Student: The target is a DUF2170 domain-containing protein from Gammaproteobacteria: MNLEDLTYQLNDYTDPSGADFVAQLATDQETLTVTCSINPDASIILLVSDEQIISVTPLLRKEDIQTADLAEFNQTVLRLSPVIPLSSIGLQDDGTYILFGAMSVNTSFENIAHELAIQADNASDVLAALDSFVSSTSTLETV

The starting design is a 68-residue minibinder: QSALFVHYSRFSYEQLAHILEIAENALEDFESDPGGRSNRVLIRRAERVIRAIREAMEEKEEQERRRQ

This is the structural model for those sequences.
């Protein structure tokens, strides 16, 4: 997988749904940051290993959810799964809830672009569903 | 054409029938809990998915009729 070529291909591509992409290769040349016109506020980070392409969208910090709400929050995350195709919601060790996908490195460019467009669409509705759990008291009245 | 329609158009009619059942069961679950914090958004998401699946199934039925 050549990330430089993928960057150029994404920036020059419009998918069948009419979505455009903005892709930037990181300075380490090992990661790609992509936004899709379907949801330009959601960054997708692509990581490539020998076997897999992994696409990650940070969603929320666990620390921003009140402890009393965690059971309902996690159940909502699980109930979303049947209606968010190709992407999964997970929790990283550092407390970041993420939306992520995984592809074979042998997949086509069109399949990569398709997964990114779907992940952008999924992220929009996932964030909307989960936003009500973000604590407004975390901003604290310090004035 | 939505990204969801493009996605579901990649499946066979028989696969879509199974996927539709799963999505309809999710919608019914969301509708049975109207007091849930995210309920309106969950219903709207399920409805978008169901619509895309049904549109993909309808397109495949039309294609089959044209082959006859």
């Amino acid at each position: 997988m050549n990330l430089e070529d993928l960057t150029y291909q994404l920036n020059d591509y419009t998918d069948p749904s009419g979505a455009d992409f903005v892709a930037q290769l990181a300075t380490d040349q090992e990661t790609l940051t992509v936004t899709c016109s379907i949801n330009p506020d959601a960054s997708i980070i692509l990581l490539v290993s020998d076997e897999q392409i992994i696409s990650v969208t940070p969603l929320l910090r666990k620390e921003d959810i009140q402890t009393a709400d965690l059971a309902e929050f996690n159940q909502t995350v699980l109930r979303l799964s049947p209606v968010i195709p190709l992407s999964s919601i997970g929790l990283q060790d550092d407390g970041t809830y993420i939306l992520f996908g995984a592809m074979s490195v042998n997949t086509s460019f069109e399949n990569i672009a398709h997964e990114l467009a779907i992940q952008a669409d999924n992220a929009s509705d996932v964030l909307a569903a989960l936003d009500s759990f973000v604590s407004s008291t975390s901003t604290l009245e310090t004035v | 054409q939505s990204a969801l329609f493009v996605h579901y158009s990649r499946f066979s009619y028989e696969q879509l029938a199974h996927i539709l059942e799963i999505a309809e069961n999710a919608l019914e679950d969301f509708e049975s809990d109207p007091g849930g914090r995210s309920n309106r958004v969950l219903i709207r998401r399920a409805e978008r998915v169901i619509r895309a699946i049904r549109e993909a199934m309808e397109e495949k039925e039309e294609q089959e009729r044209r082959r006859q």

How does it sit?

Tutor: Every structure and binding effect here is computed, not measured. In the binder's first helix, H7 nestles against target P85, L86, H114 and I118, while R10 reaches N111 and H114. Binder D29, F30 and D33, in and after the second helix, gather around target R79. Loop residue R37 pairs with target D69 and E72, and the third helix offers R45 and R48 to target D121 and D125.

Student: Binder A3 grazes target S17, I38 and I118, and L42 rests on target T76 and L80. True or false: with A3V+L42M, the binder no longer binds as well.

Tutor: True, predicted binding is far weaker. No reliable pose emerges, so contacts cannot say which replacement is responsible.

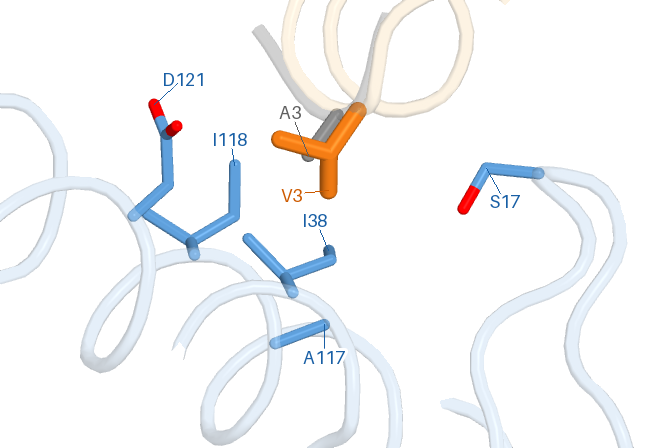
A3V near target S17, I38 and I118, with the old side chain gray, the new one orange and the target blue. Here and below, any dashes link polar atoms that lie close in one sampled model; the text goes by what most predictions agree on, which may be fewer bonds.

Student: Binder Q1 brushes target S17, and loop residue S38 hydrogen-bonds to target S132 and the A129 backbone. Does Q1R+A3V+S38G strengthen the hold?

Tutor: No, modelled binding gets much weaker, with no trustworthy placement to explain why.

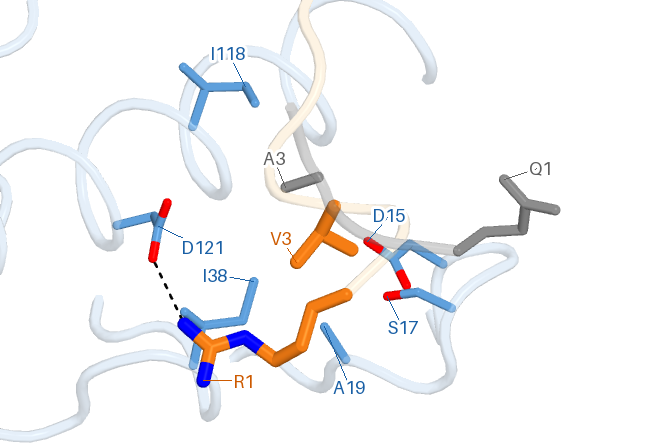
A3V and Q1R near target S17, I38 and I118.

Student: What's the likely effect of just A3V+S38G?

Tutor: Likely a large loss, again without a dependable pose. The drop therefore doesn't require Q1R.

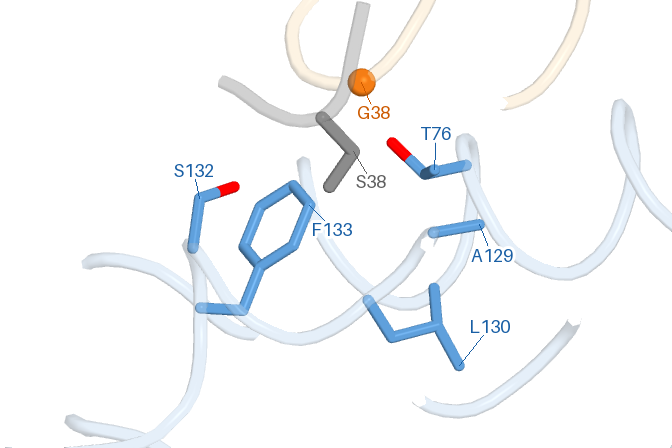
S38G beside target A129, S132 and F133.

Student: Binder V41, in the third helix, lies against target A128 and A129. Assume A3V+S38G+V41A were introduced. Is binding predicted to drop?

Tutor: No, it's predicted to rise, and this becomes the running best. V3 fits against target I38, A117, I118 and D121, the G38 backbone hydrogen-bonds to target S132, and A41 keeps valine's partners. Binder L42 gains target A129, while L4 leaves target P85. Only V41A separates this from the previous mutant, so in this background a smaller side chain probably lets the helix settle.

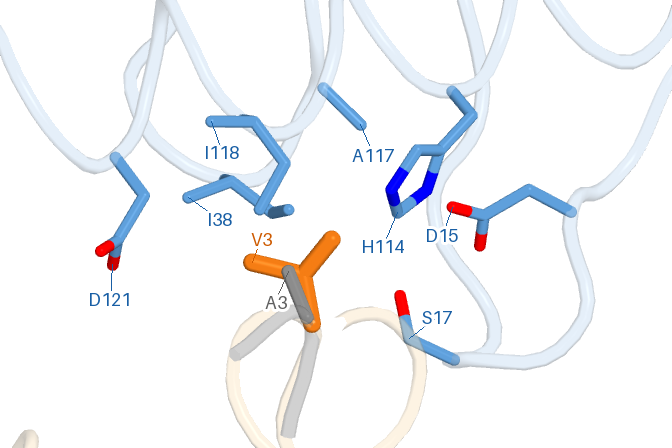
A3V among target I38, A117, I118 and D121.

Student: Binder V3 occupies that patch, and R10 hydrogen-bonds to target N111 and leans on H114. True or false: V3Y+R10L would outperform the running best.

Tutor: False, it's predicted to underperform badly, with no convincing pose. Tyrosine may be too bulky, and leucine cannot make arginine's hydrogen bond, but neither is tested alone.

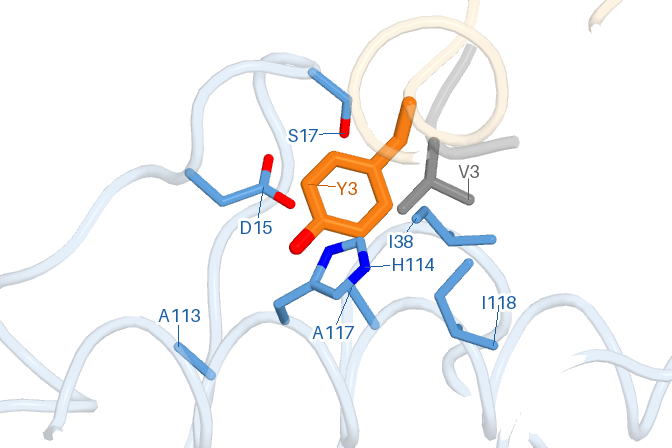
V3Y laid onto the earlier pose, near target I38, A117 and I118.

Student: I'm thinking about Y8R+D29E. Binder Y8 skims target P85, and D29 forms a salt bridge with target R79. Worth it?

Tutor: Probably not; binding is predicted to fall sharply. Glutamate keeps the charge but adds length, and without a credible pose the cause stays open.

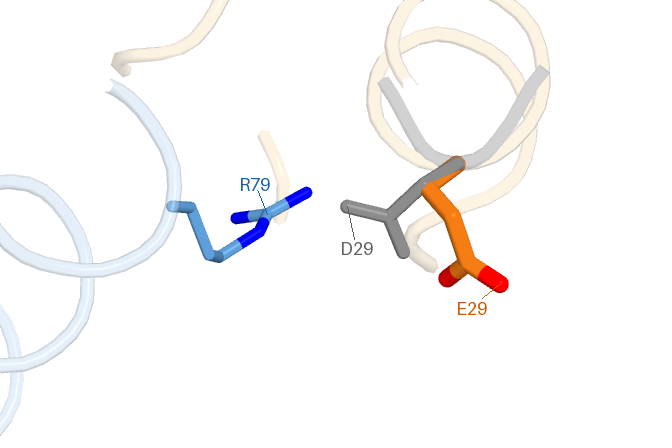
D29E laid onto the earlier pose, beside target R79.

Student: Binder V6 touches target P16 and S17, while loop residue S12 has no lasting contact. True or false: V6L+S12P binds less well than the running best.

Tutor: False; it binds better in the prediction, and both replacements carry forward. L6 has the same partners and P12 gains none, so contacts don't explain it. Leucine might fit more snugly, or proline might stiffen the loop.

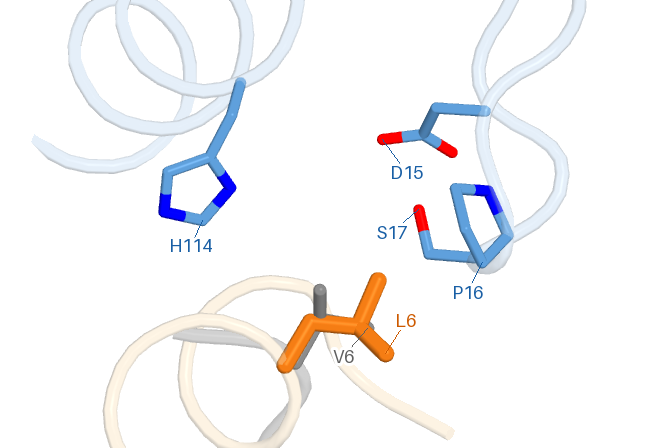
V6L beside target P16 and S17.

Student: Binder H7 hydrogen-bonds to target H114 amid its packing, and D29 and F30 hold target R79. Does H7N+D29Y+F30L strengthen binding?

Tutor: No, computed binding gets far weaker, and the placement is uncertain. Plausibly, shrinking H7 while removing D29's charge undermines separate anchors at once.

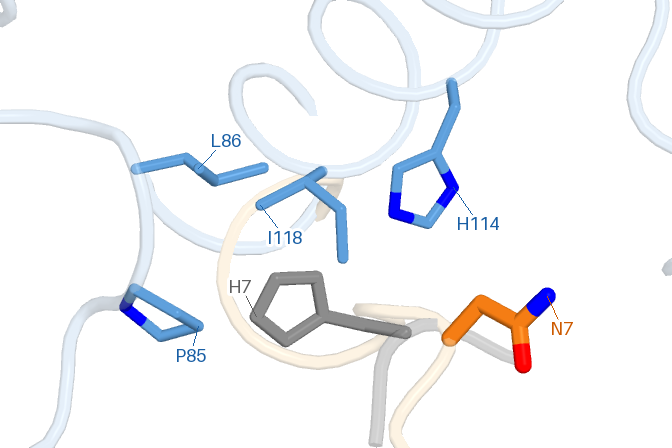
H7N laid onto the earlier pose, among target P85, L86, H114 and I118.

Student: Binder A23 grazes target V83, G36 has no regular partner, and R37 bridges to target D69 and E72 while lying on S132 and F133. What's the likely effect of A23G+G36S+R37E?

Tutor: Likely a loss. None of the new residues holds the target, and binder G38 loses its hydrogen bond. I suspect the target's acidic patch repels E37, though glycine could also loosen the second helix.

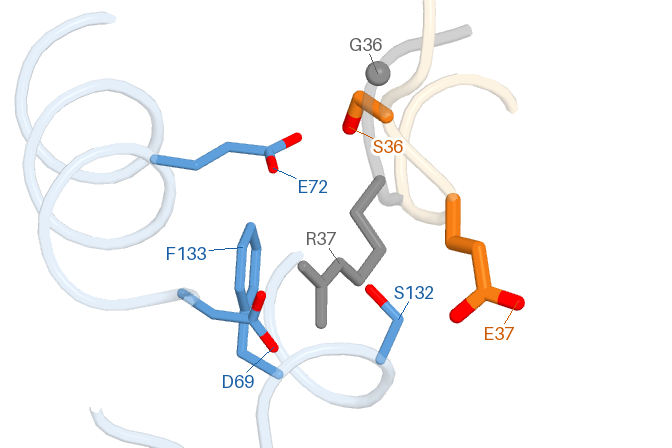
R37E and G36S near target D69, E72, S132 and F133.

Student: Binder V3 sits by target I38, and A41 by target A128 and A129. R45 bridges to target D121 and D125 and hydrogen-bonds to N122 and the V83 backbone. With V3I+A41M+R45L, is binding predicted to drop?

Tutor: Yes, predicted to drop steeply. I3 and M41 keep the same neighbours, and L45 meets target L80, I84 and D125, but its polar bonds are gone, as is R37's bridge to target E72. Losing that network probably hurts, and renewed bulk at binder position 41 may too.

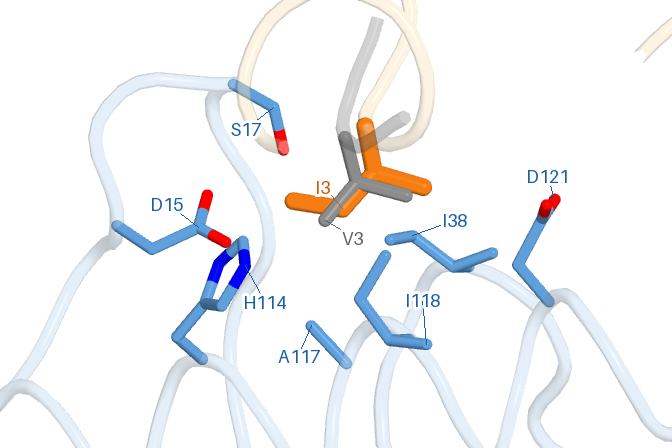
V3I among target I38, A117, I118 and D121.

Student: Binder R37 pairs with target D69 and E72, and L42 contacts target T76, L80 and A129. True or false: R37K+L42M would outperform the running best.

Tutor: True, by prediction, and it becomes the running best. K37 retains target D69 and F133, while M42 lies along target T76, R79 and L80. Binder F30 gains target V83, and R45 gains target I84. Flexible methionine may improve the packing while lysine preserves the charge. Still, L42M also appeared in an earlier losing mutant, so neither earns sole credit.

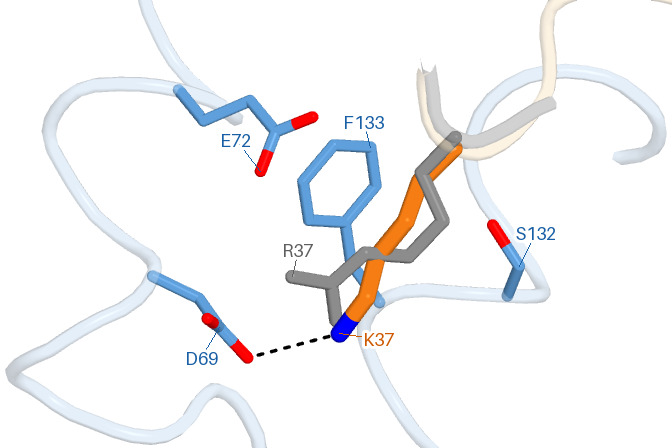
R37K near target D69, E72 and F133.

Student: Is Q1R+L6E+E28R worth it? Binder Q1 brushes target S17, L6 covers target P16 and S17, and E28 has no stable contact.

Tutor: Not for binding; little change is expected, so the running best stays. E6 still touches target P16, R1 only skims S17, and R28 finds no partner. Position 6 seems tolerant.

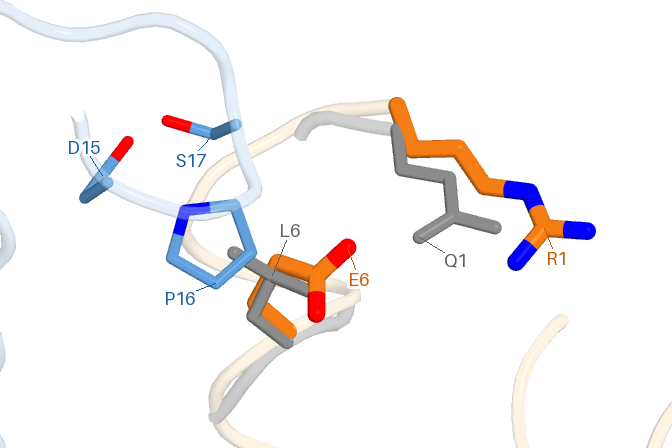
L6E and Q1R near target D15, P16 and S17.

Student: Binder R51, in the third helix, doesn't engage the target. True or false: with L6E+R51K, the binder no longer binds as well.

Tutor: False; it's predicted to bind about as well. E6 keeps target P16, and K51 conserves a charge outside the interface.

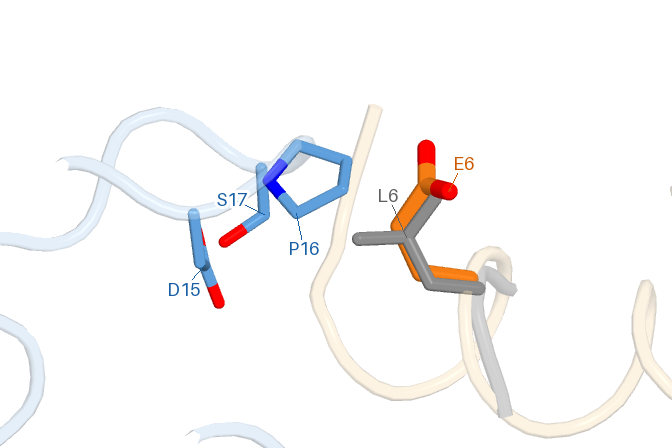
L6E beside target D15, P16 and S17.

Student: Binder E58, further along that helix, is also unengaged. Does L6E+E58V strengthen the hold?

Tutor: No, modelled binding stays roughly where it was. V58 adds no contact, and E6 again meets target P16, perhaps using its nonpolar stem as leucine would.

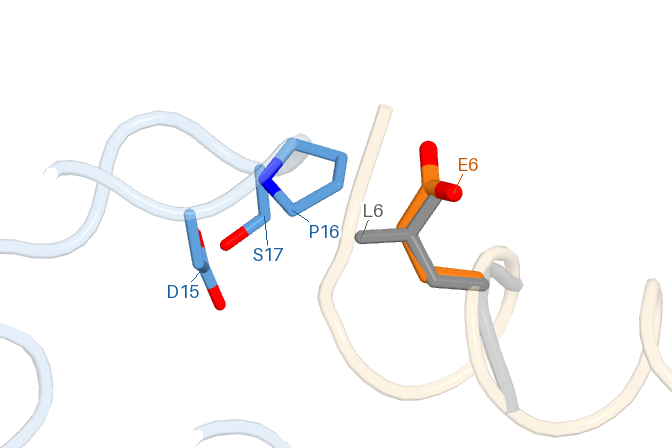
L6E with target D15, P16 and S17.

Student: And the likely effect of L6E+E28R, leaving binder Q1 alone?

Tutor: Likely no real change. E6 reaches both target P16 and S17 here, and binder K37 picks up target S132, apparently to little effect. The running best keeps L6.

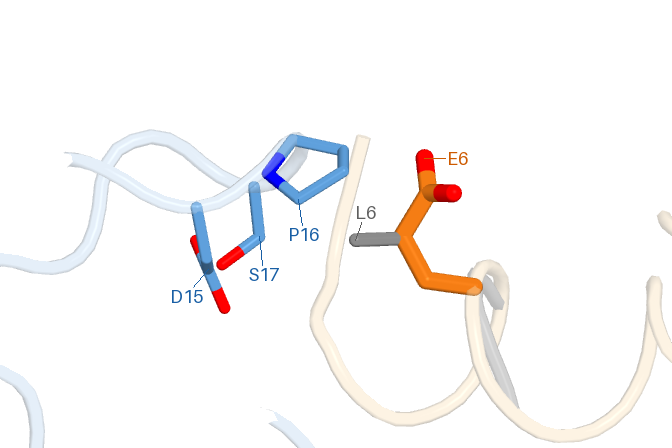
L6E next to target D15, P16 and S17.

Student: Binder F30 rests on target R79 and V83, and R45 ties together target V83, D121, N122 and D125. Assume F30W+R45T were introduced. Is binding predicted to drop?

Tutor: Yes, predicted to drop. W30 hardly reaches target R79, and T45 touches only target L80 and V83. Despite some new contacts elsewhere, binder D29's salt bridge and G38's hydrogen bond disappear. Short, uncharged threonine probably cannot stand in for arginine, and tryptophan may disturb its neighbours.

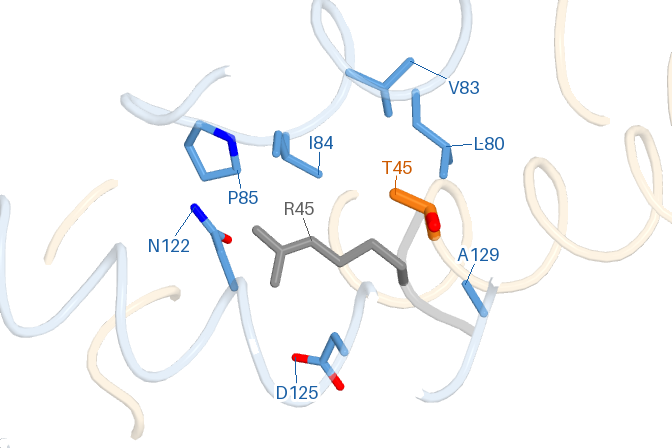
R45T near target L80, V83, N122 and D125.

Student: Binder S2 grazes target S17, R10 holds target N111 and H114, and M42 lies on target T76, R79 and L80. True or false: S2K+R10A+M42L would outperform the running best.

Tutor: False, it's predicted to fall far short. K2 meets target S17, A10 loses touch with the target, and L42 trades target R79 for A129. Binder F30 and R45 give up their added packing. Leucine served at position 42 in earlier running bests, so I suspect R10A most, although it isn't isolated.

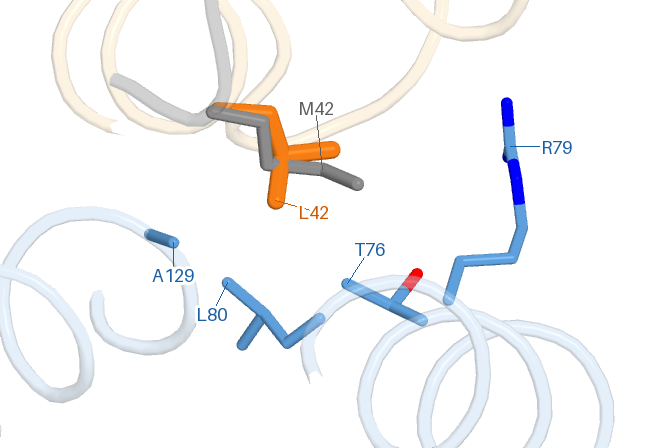
M42L among target T76, R79, L80 and A129.

Student: Which design comes out best overall?

Tutor: The one carrying A3V+V6L+S12P+R37K+S38G+V41A+L42M, with a confidently modelled interface and predicted binding far better than the start: QSVLFLHYSRFPYEQLAHILEIAENALEDFESDPGGKGNRAMIRRAERVIRAIREAMEEKEEQERRRQ

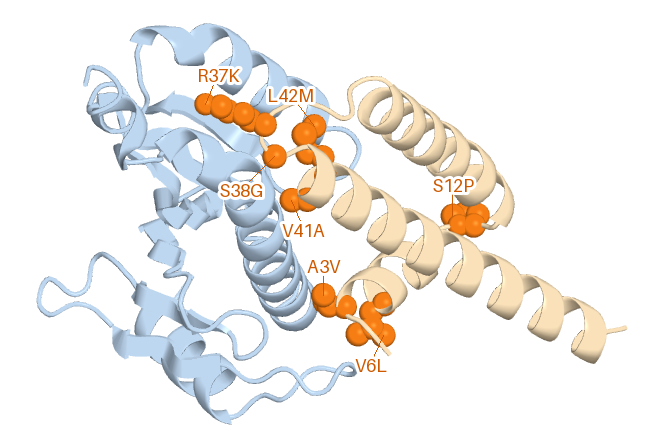
The whole final complex, with the target pale blue, the binder pale orange and side chains that differ from the start as orange spheres.

Student: So what does this target want from a binder?

Tutor: The predictions favor complementary charges around closely fitted packing. That means binder R45 and R48 facing target D121 and D125, a positive residue at 37 for target D69, and acidic D29 and D33 for target R79. They also favor keeping binder H7 and R10 for their hydrogen bonds to target H114 and N111.

For packing, they favor binder V3 by target I38 and I118, F30 and M42 around target R79, and a small A41 against target A128 and A129; V3 and G38 pay off only alongside that alanine. Binder position 6 accepts leucine or glutamate, and 28, 51 and 58 tolerate the replacements tried. Judging from combined replacements, avoid an acid at 37, bulk at 3 or 41, and losing the arginine at 10 or 45.